Interviewer: The target is 1-methylthio-D-xylulose 5-phosphate methylsulfurylase from Rhodospirillum rubrum: MSDSNDDRPFRPFQSQYRWPGVDLLAYKEEGSAPFRSVTRQVLFSGNGLTGELRYFEVGPGGHSTLERHQHAHGVMILKGRGHAMVGRAVSAVAPYDLVTIPGWSWHQFRAPADEALGFLCMVNAERDKPQLPTEADLAMLRADDAVAAFLDGLAG

The starting design is an 87-residue minibinder: NEAAKRRLARMMAQFEAKMGEKKAAGDARWRRQREAAGGKLSPEQRRAQQAEKRQHNAELLREDRAFERKFYDYAEDNGVNLDDYSI

Structure prediction before any mutation:
């Protein structure tokens, strides 16, 4: 990928968590889903990197897909507040918090009803596809009261 | 595989409309309960409403997960990269 400013390393932060030259991608335009208000911006990919860095924003009242996979995530919160679940651990999150998601750990991020949650997410460029939980997986997760509250949108 | 992506978009829009209607119906129900109680719920009424809200939200979340399964299955079956729809 090449353009007129290839030798210019700077893309200054803009308001509303945007960066010059970075496309905003949504699963569905307007992010209008009550439970799936997520957008993605790919900040770094390719150019000799073996990893990929993305910015995700979960809109108010939204959440990411509950999933697991072999590849790991390194996450840093940039915007807002909310809750995250990794495996059986549930925690409130706030800007500059770090969240490590090891391979094969169930994970989900949730934004509160009145505020978006935005975070950086680092992954391997080459990565496996996600798995969704079965009913048995959900039953096992819900055996933990804090996880059950999180999955029902009741944490915090 | 643009046809599959268009089908996925329609599936999502239909699901979002359905869930929006269910949320609005719940919100209207809670509002009517408060109005019927004279604007303030008693502690017993508040506890009952909170239980109803928990059940309502749980049902919506179960539907959301069932939809996610259908969405991902369709994407996989039609060669759409599942990573495009996850974090």

Where do they meet?

Designer: Mostly on the target's loops. The binder's first helix lies along target K28 to F35, and its second runs past target F35, R36, L132 and L138. Its tail reaches target strand residues F56 and F119. Every structure and binding effect here comes from prediction rather than measurement.

Interviewer: Take the start as the current lead. In the model, does A58R tighten or loosen the complex?

Designer: It tightens the modelled complex. Alanine, on the second helix, only grazes target D152, whereas arginine rests against it and forms a salt bridge. That charge pairing plausibly explains the gain, and this mutant becomes the current lead.

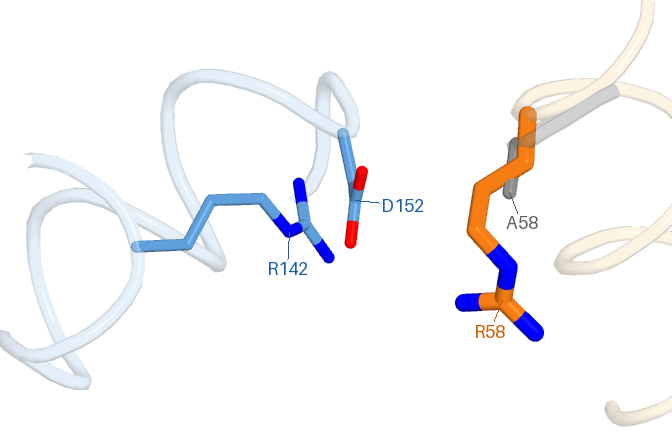
A58R near target R142 and D152, with the old side chain gray, the new one orange and target residues blue. Dashes in these pictures mark polar contacts in a single prediction; the discussion ignores those that don't recur across predictions.

Interviewer: Is predicted binding impaired by R10F?

Designer: Probably, so R10 stays. Neither side chain keeps hold of the target from this first-helix position, so local contacts offer no explanation. Elsewhere, binder D64 loses its salt bridge to target R36.

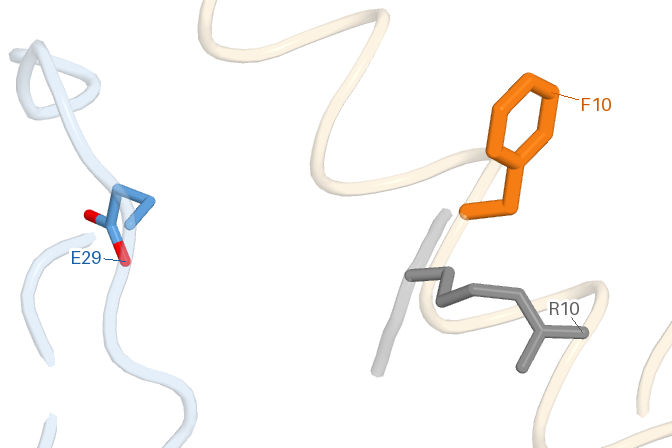
R10F, shown with target E29.

Interviewer: Does F15E give better affinity than the current lead?

Designer: No, predicted affinity is about equal. Phenylalanine on the first helix leans against target F35, while glutamate finds no lasting partner. Binder L61 picks up contact with that same ring, perhaps compensating. F15 stays.

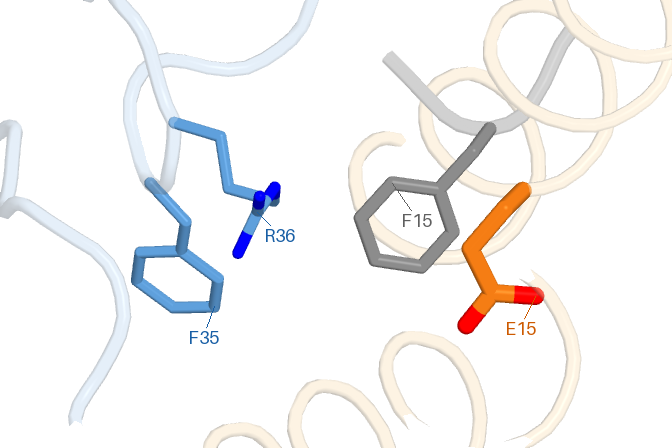
F15E beside target F35 and R36.

Interviewer: Quick check on E16D: gain, loss or wash?

Designer: A predicted wash, so it isn't kept. Glutamate reaches from the first helix to hydrogen-bond with the backbone of target F35 and R36. Aspartate, one carbon shorter, gives up those bonds and touches target P34 instead, at no evident cost here.

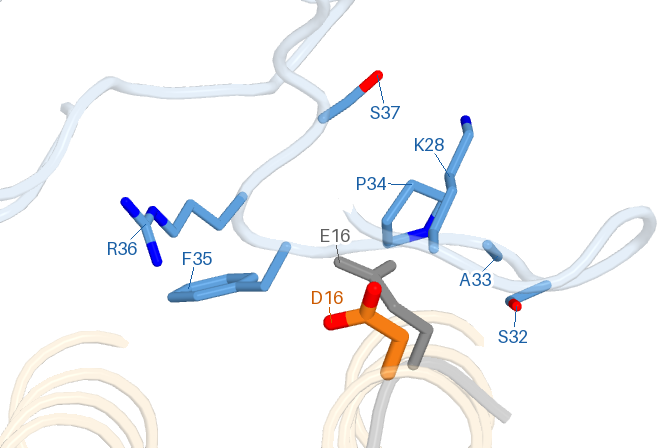
E16D with target K28 and the loop from S32 to S37.

Interviewer: Is D84Y an upgrade?

Designer: No, probably a downgrade in the model. This tail position keeps its backbone hydrogen bond to target R40, but trades a salt bridge with that arginine for contact with target L25 and Y27. The charge pair may be worth more than the added packing, and D84 remains.

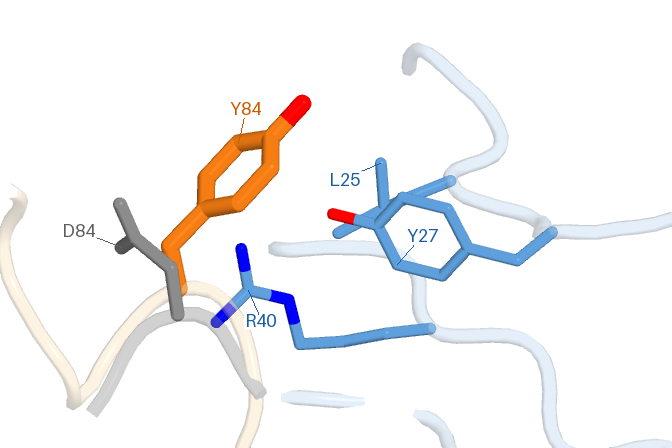
D84Y among target L25, Y27 and R40.

Interviewer: Would you expect E16N with E68M to destabilise the complex?

Designer: No, predicted stability stays about the same. Asparagine preserves the hydrogen bonds to the backbone of target F35 and R36. On the second helix, methionine loses glutamate's salt bridge to target R36 and hydrogen bond to target T65, but still touches both and adds target L132. The pair is set aside.

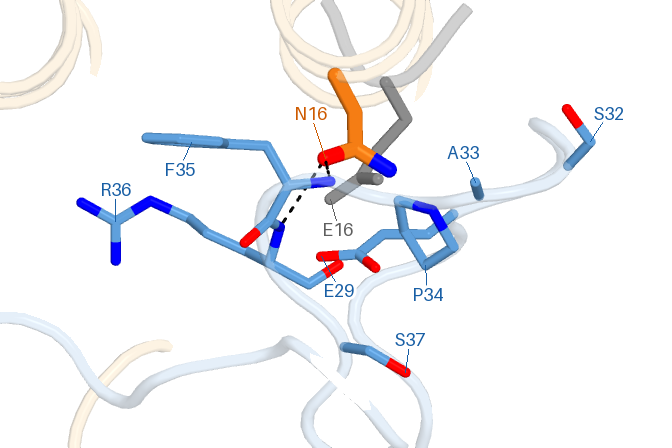
E16N with target E29 and the loop from S32 to S37.

Interviewer: Does I87H tighten or loosen the modelled complex?

Designer: It loosens it greatly in the prediction. The binder's terminal isoleucine nestles among target F56, F109 and F119. Histidine makes hydrogen bonds to target H73 and H107, but these may not repay the cost of burying a polar ring in such an aromatic pocket. I87 stays.

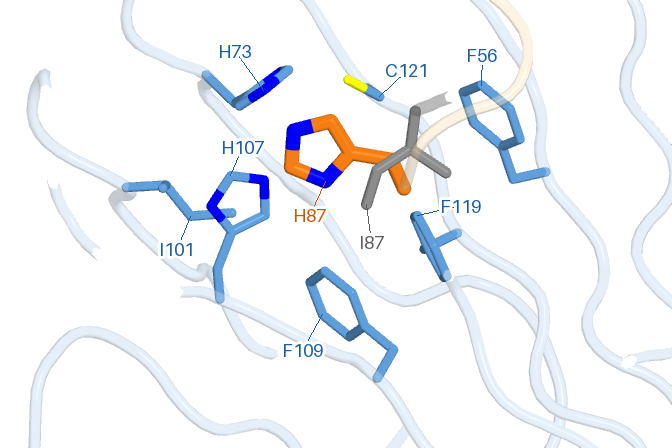
I87H among target F56, H73, H107, F109 and F119.

Interviewer: Is binding impaired by R65I?

Designer: Not at all; predicted binding is greatly enhanced. Arginine on the second helix touches target L138, while isoleucine engages both L138 and P133. A compact hydrocarbon seems to suit this nonpolar patch better than a long, charged chain. Nearby, binder R62 gains a salt bridge to target E135. This mutant, carrying A58R too, is now the current lead.

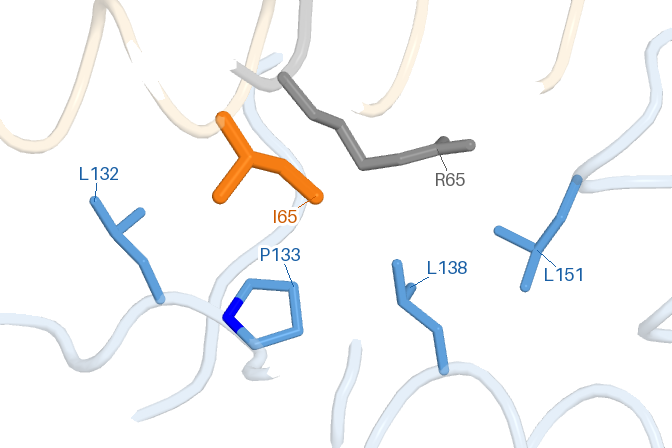
R65I with target L132, P133, L138 and L151.

Interviewer: Do G20Y and E76R together improve affinity?

Designer: No, computed affinity is about equal. Where glycine offers almost no contact, tyrosine extends from the first helix onto target A33 and P34. On the second helix, reversing the charge at 76 removes a salt bridge with target K129. The effects may cancel, or both may be small. Neither swap is kept.

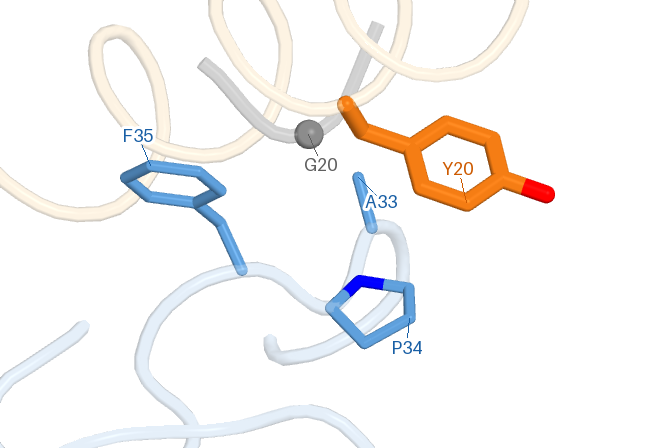
G20Y beside target A33, P34 and F35.

Interviewer: What about E16D on this current lead: gain, loss or wash?

Designer: A slight predicted loss. Aspartate keeps the hydrogen bond to the backbone of target R36 and gains a salt bridge with target K28, but loses the bond to target F35. Given the earlier wash, glutamate's extra reach seems a small advantage that depends on its surroundings. E16 stays.

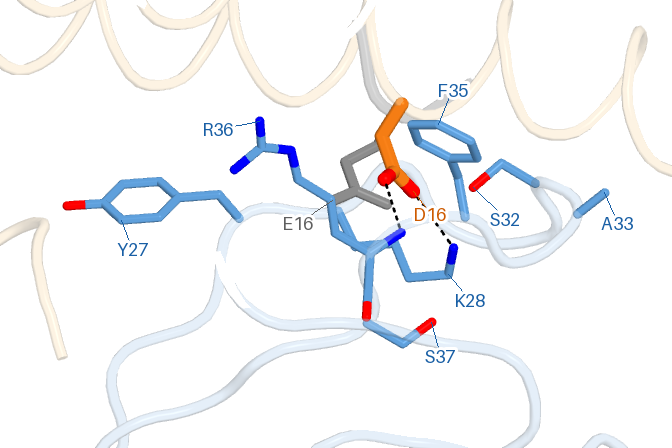
E16D with target residues including K28, F35 and R36.

Interviewer: Is Q14N with I65L an upgrade?

Designer: No, a predicted downgrade, so both are dropped. Position 14, on the first helix, hardly reaches target E29 either way, and leucine at 65 meets target P133 and L138 just as isoleucine does. Leucine's different branching might fit less well, but these contacts don't settle it, and neither swap is tested alone.

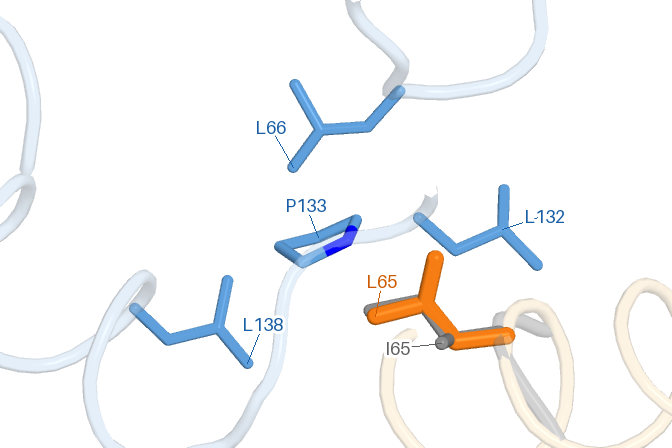
I65L with target L66, L132, P133 and L138.

Interviewer: Would you expect D83G to destabilise the complex?

Designer: No, modelled stability is essentially unchanged. Glycine gives up this tail residue's packing and salt bridge with target R127, but their hydrogen bond through the binder's backbone survives. The side chain looks dispensable, though the current lead stays as it is.

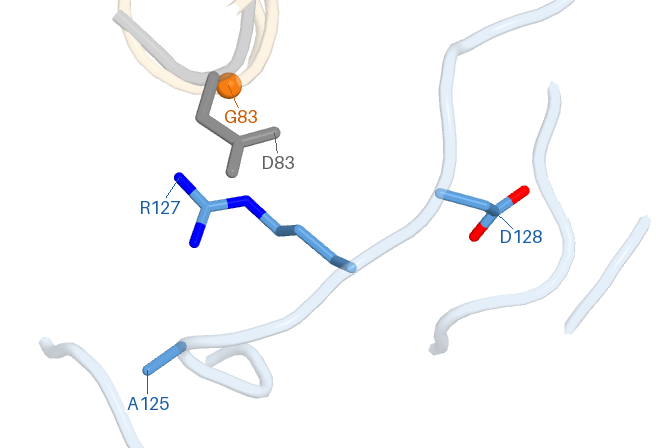
D83G near target A125, R127 and D128.

Interviewer: Does M12Q tighten or loosen the complex?

Designer: Neither; the modelled complex holds about as well. Both side chains lie against target Y27 from the first helix. Glutamine adds a hydrogen bond to target R36, which may merely replace bonds to water. M12 remains.

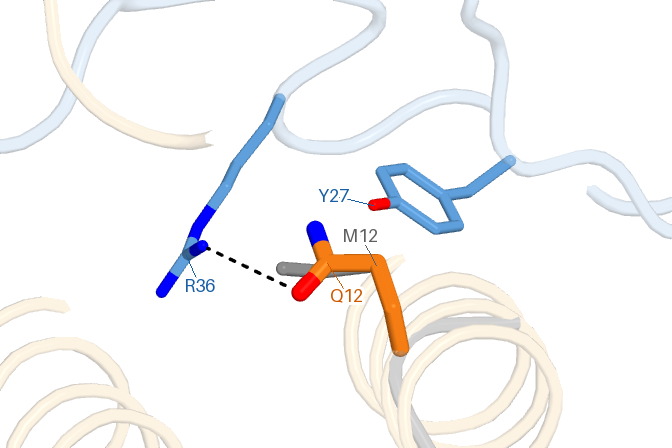
M12Q with target Y27 and R36.

Interviewer: Is binding impaired by combining E68M and D83G?

Designer: No, predicted binding is slightly enhanced. Methionine keeps contact with target T65 and L132, and lies against target R36 in place of glutamate's salt bridge, while binder E16 now pairs with that arginine. Glycine again retains the backbone bond to target R127. D83G alone is neutral, which points to methionine or the combination. E68M brings no gain alongside E16N, perhaps because asparagine cannot take over the salt bridge. Both E68M and D83G join the current lead.

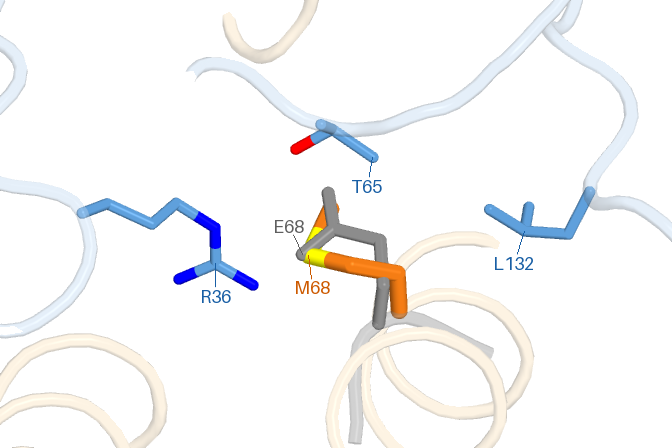
E68M among target R36, T65 and L132.

Interviewer: Do E16Y and M19W give better affinity than that?

Designer: No, poorer predicted affinity. Tyrosine touches target A33, P34 and R36, but forfeits glutamate's salt bridge and its hydrogen bonds to that loop's backbone. A helical turn along, tryptophan keeps methionine's contact with target F35 and adds target H63. The lost polar bonds are a plausible cause, though the two swaps can't be separated. Neither is kept.

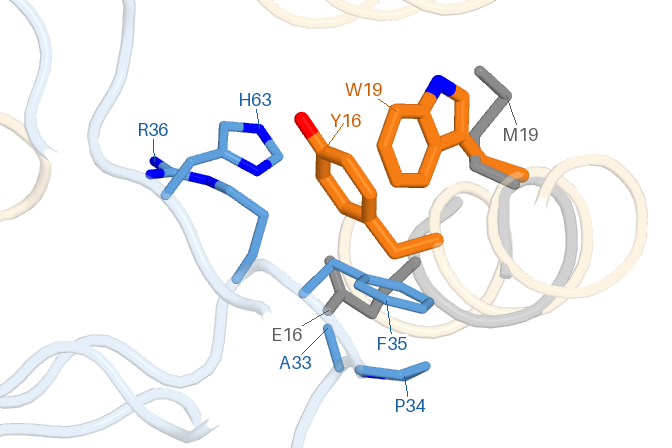
E16Y and M19W near target A33, P34, F35, R36 and H63, with the old binder laid onto the new pose.

Interviewer: Which design ranks best overall?

Designer: The mutant with A58R, R65I, E68M and D83G, which has a confidently modelled interface and is predicted to bind far better than the start: NEAAKRRLARMMAQFEAKMGEKKAAGDARWRRQREAAGGKLSPEQRRAQQAEKRQHNRELLREDIAFMRKFYDYAEDNGVNLGDYSI

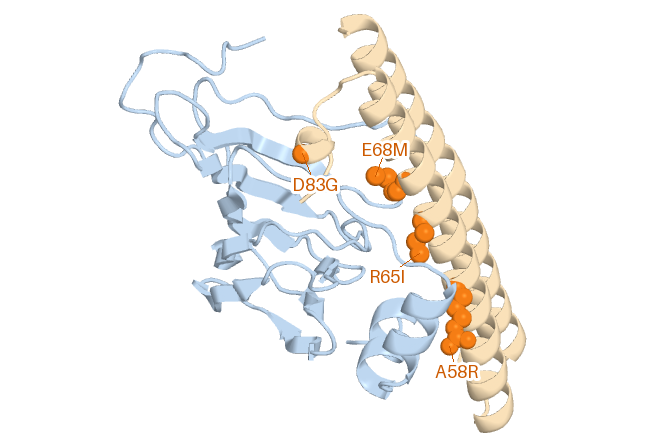
The whole final complex, with the target pale blue, the binder pale orange and side chains that differ from the start as orange spheres.

Interviewer: So what does this target want from a binder?

Designer: The predictions most strongly favor two nonpolar anchors: isoleucine at binder 65, against target L132, P133 and L138, and isoleucine at binder 87, in the pocket lined by target F56 and F119. They also favor arginine at binder 58, facing target D152, and probably aspartate at binder 84, near target R40. Methionine at binder 68 with glycine at 83 adds a little. Glutamate suits binder 16, where it bonds to the target backbone from F35 to S37, while binder F15, M19 and L60 gather around the F35 ring.

They argue against arginine at binder 65 and histidine at 87, and against the pairs Q14N with I65L and E16Y with M19W. Extra contacts alone are a poor guide: the predictions favor compact nonpolar side chains at the two anchors, with complementary charges at selected positions around them.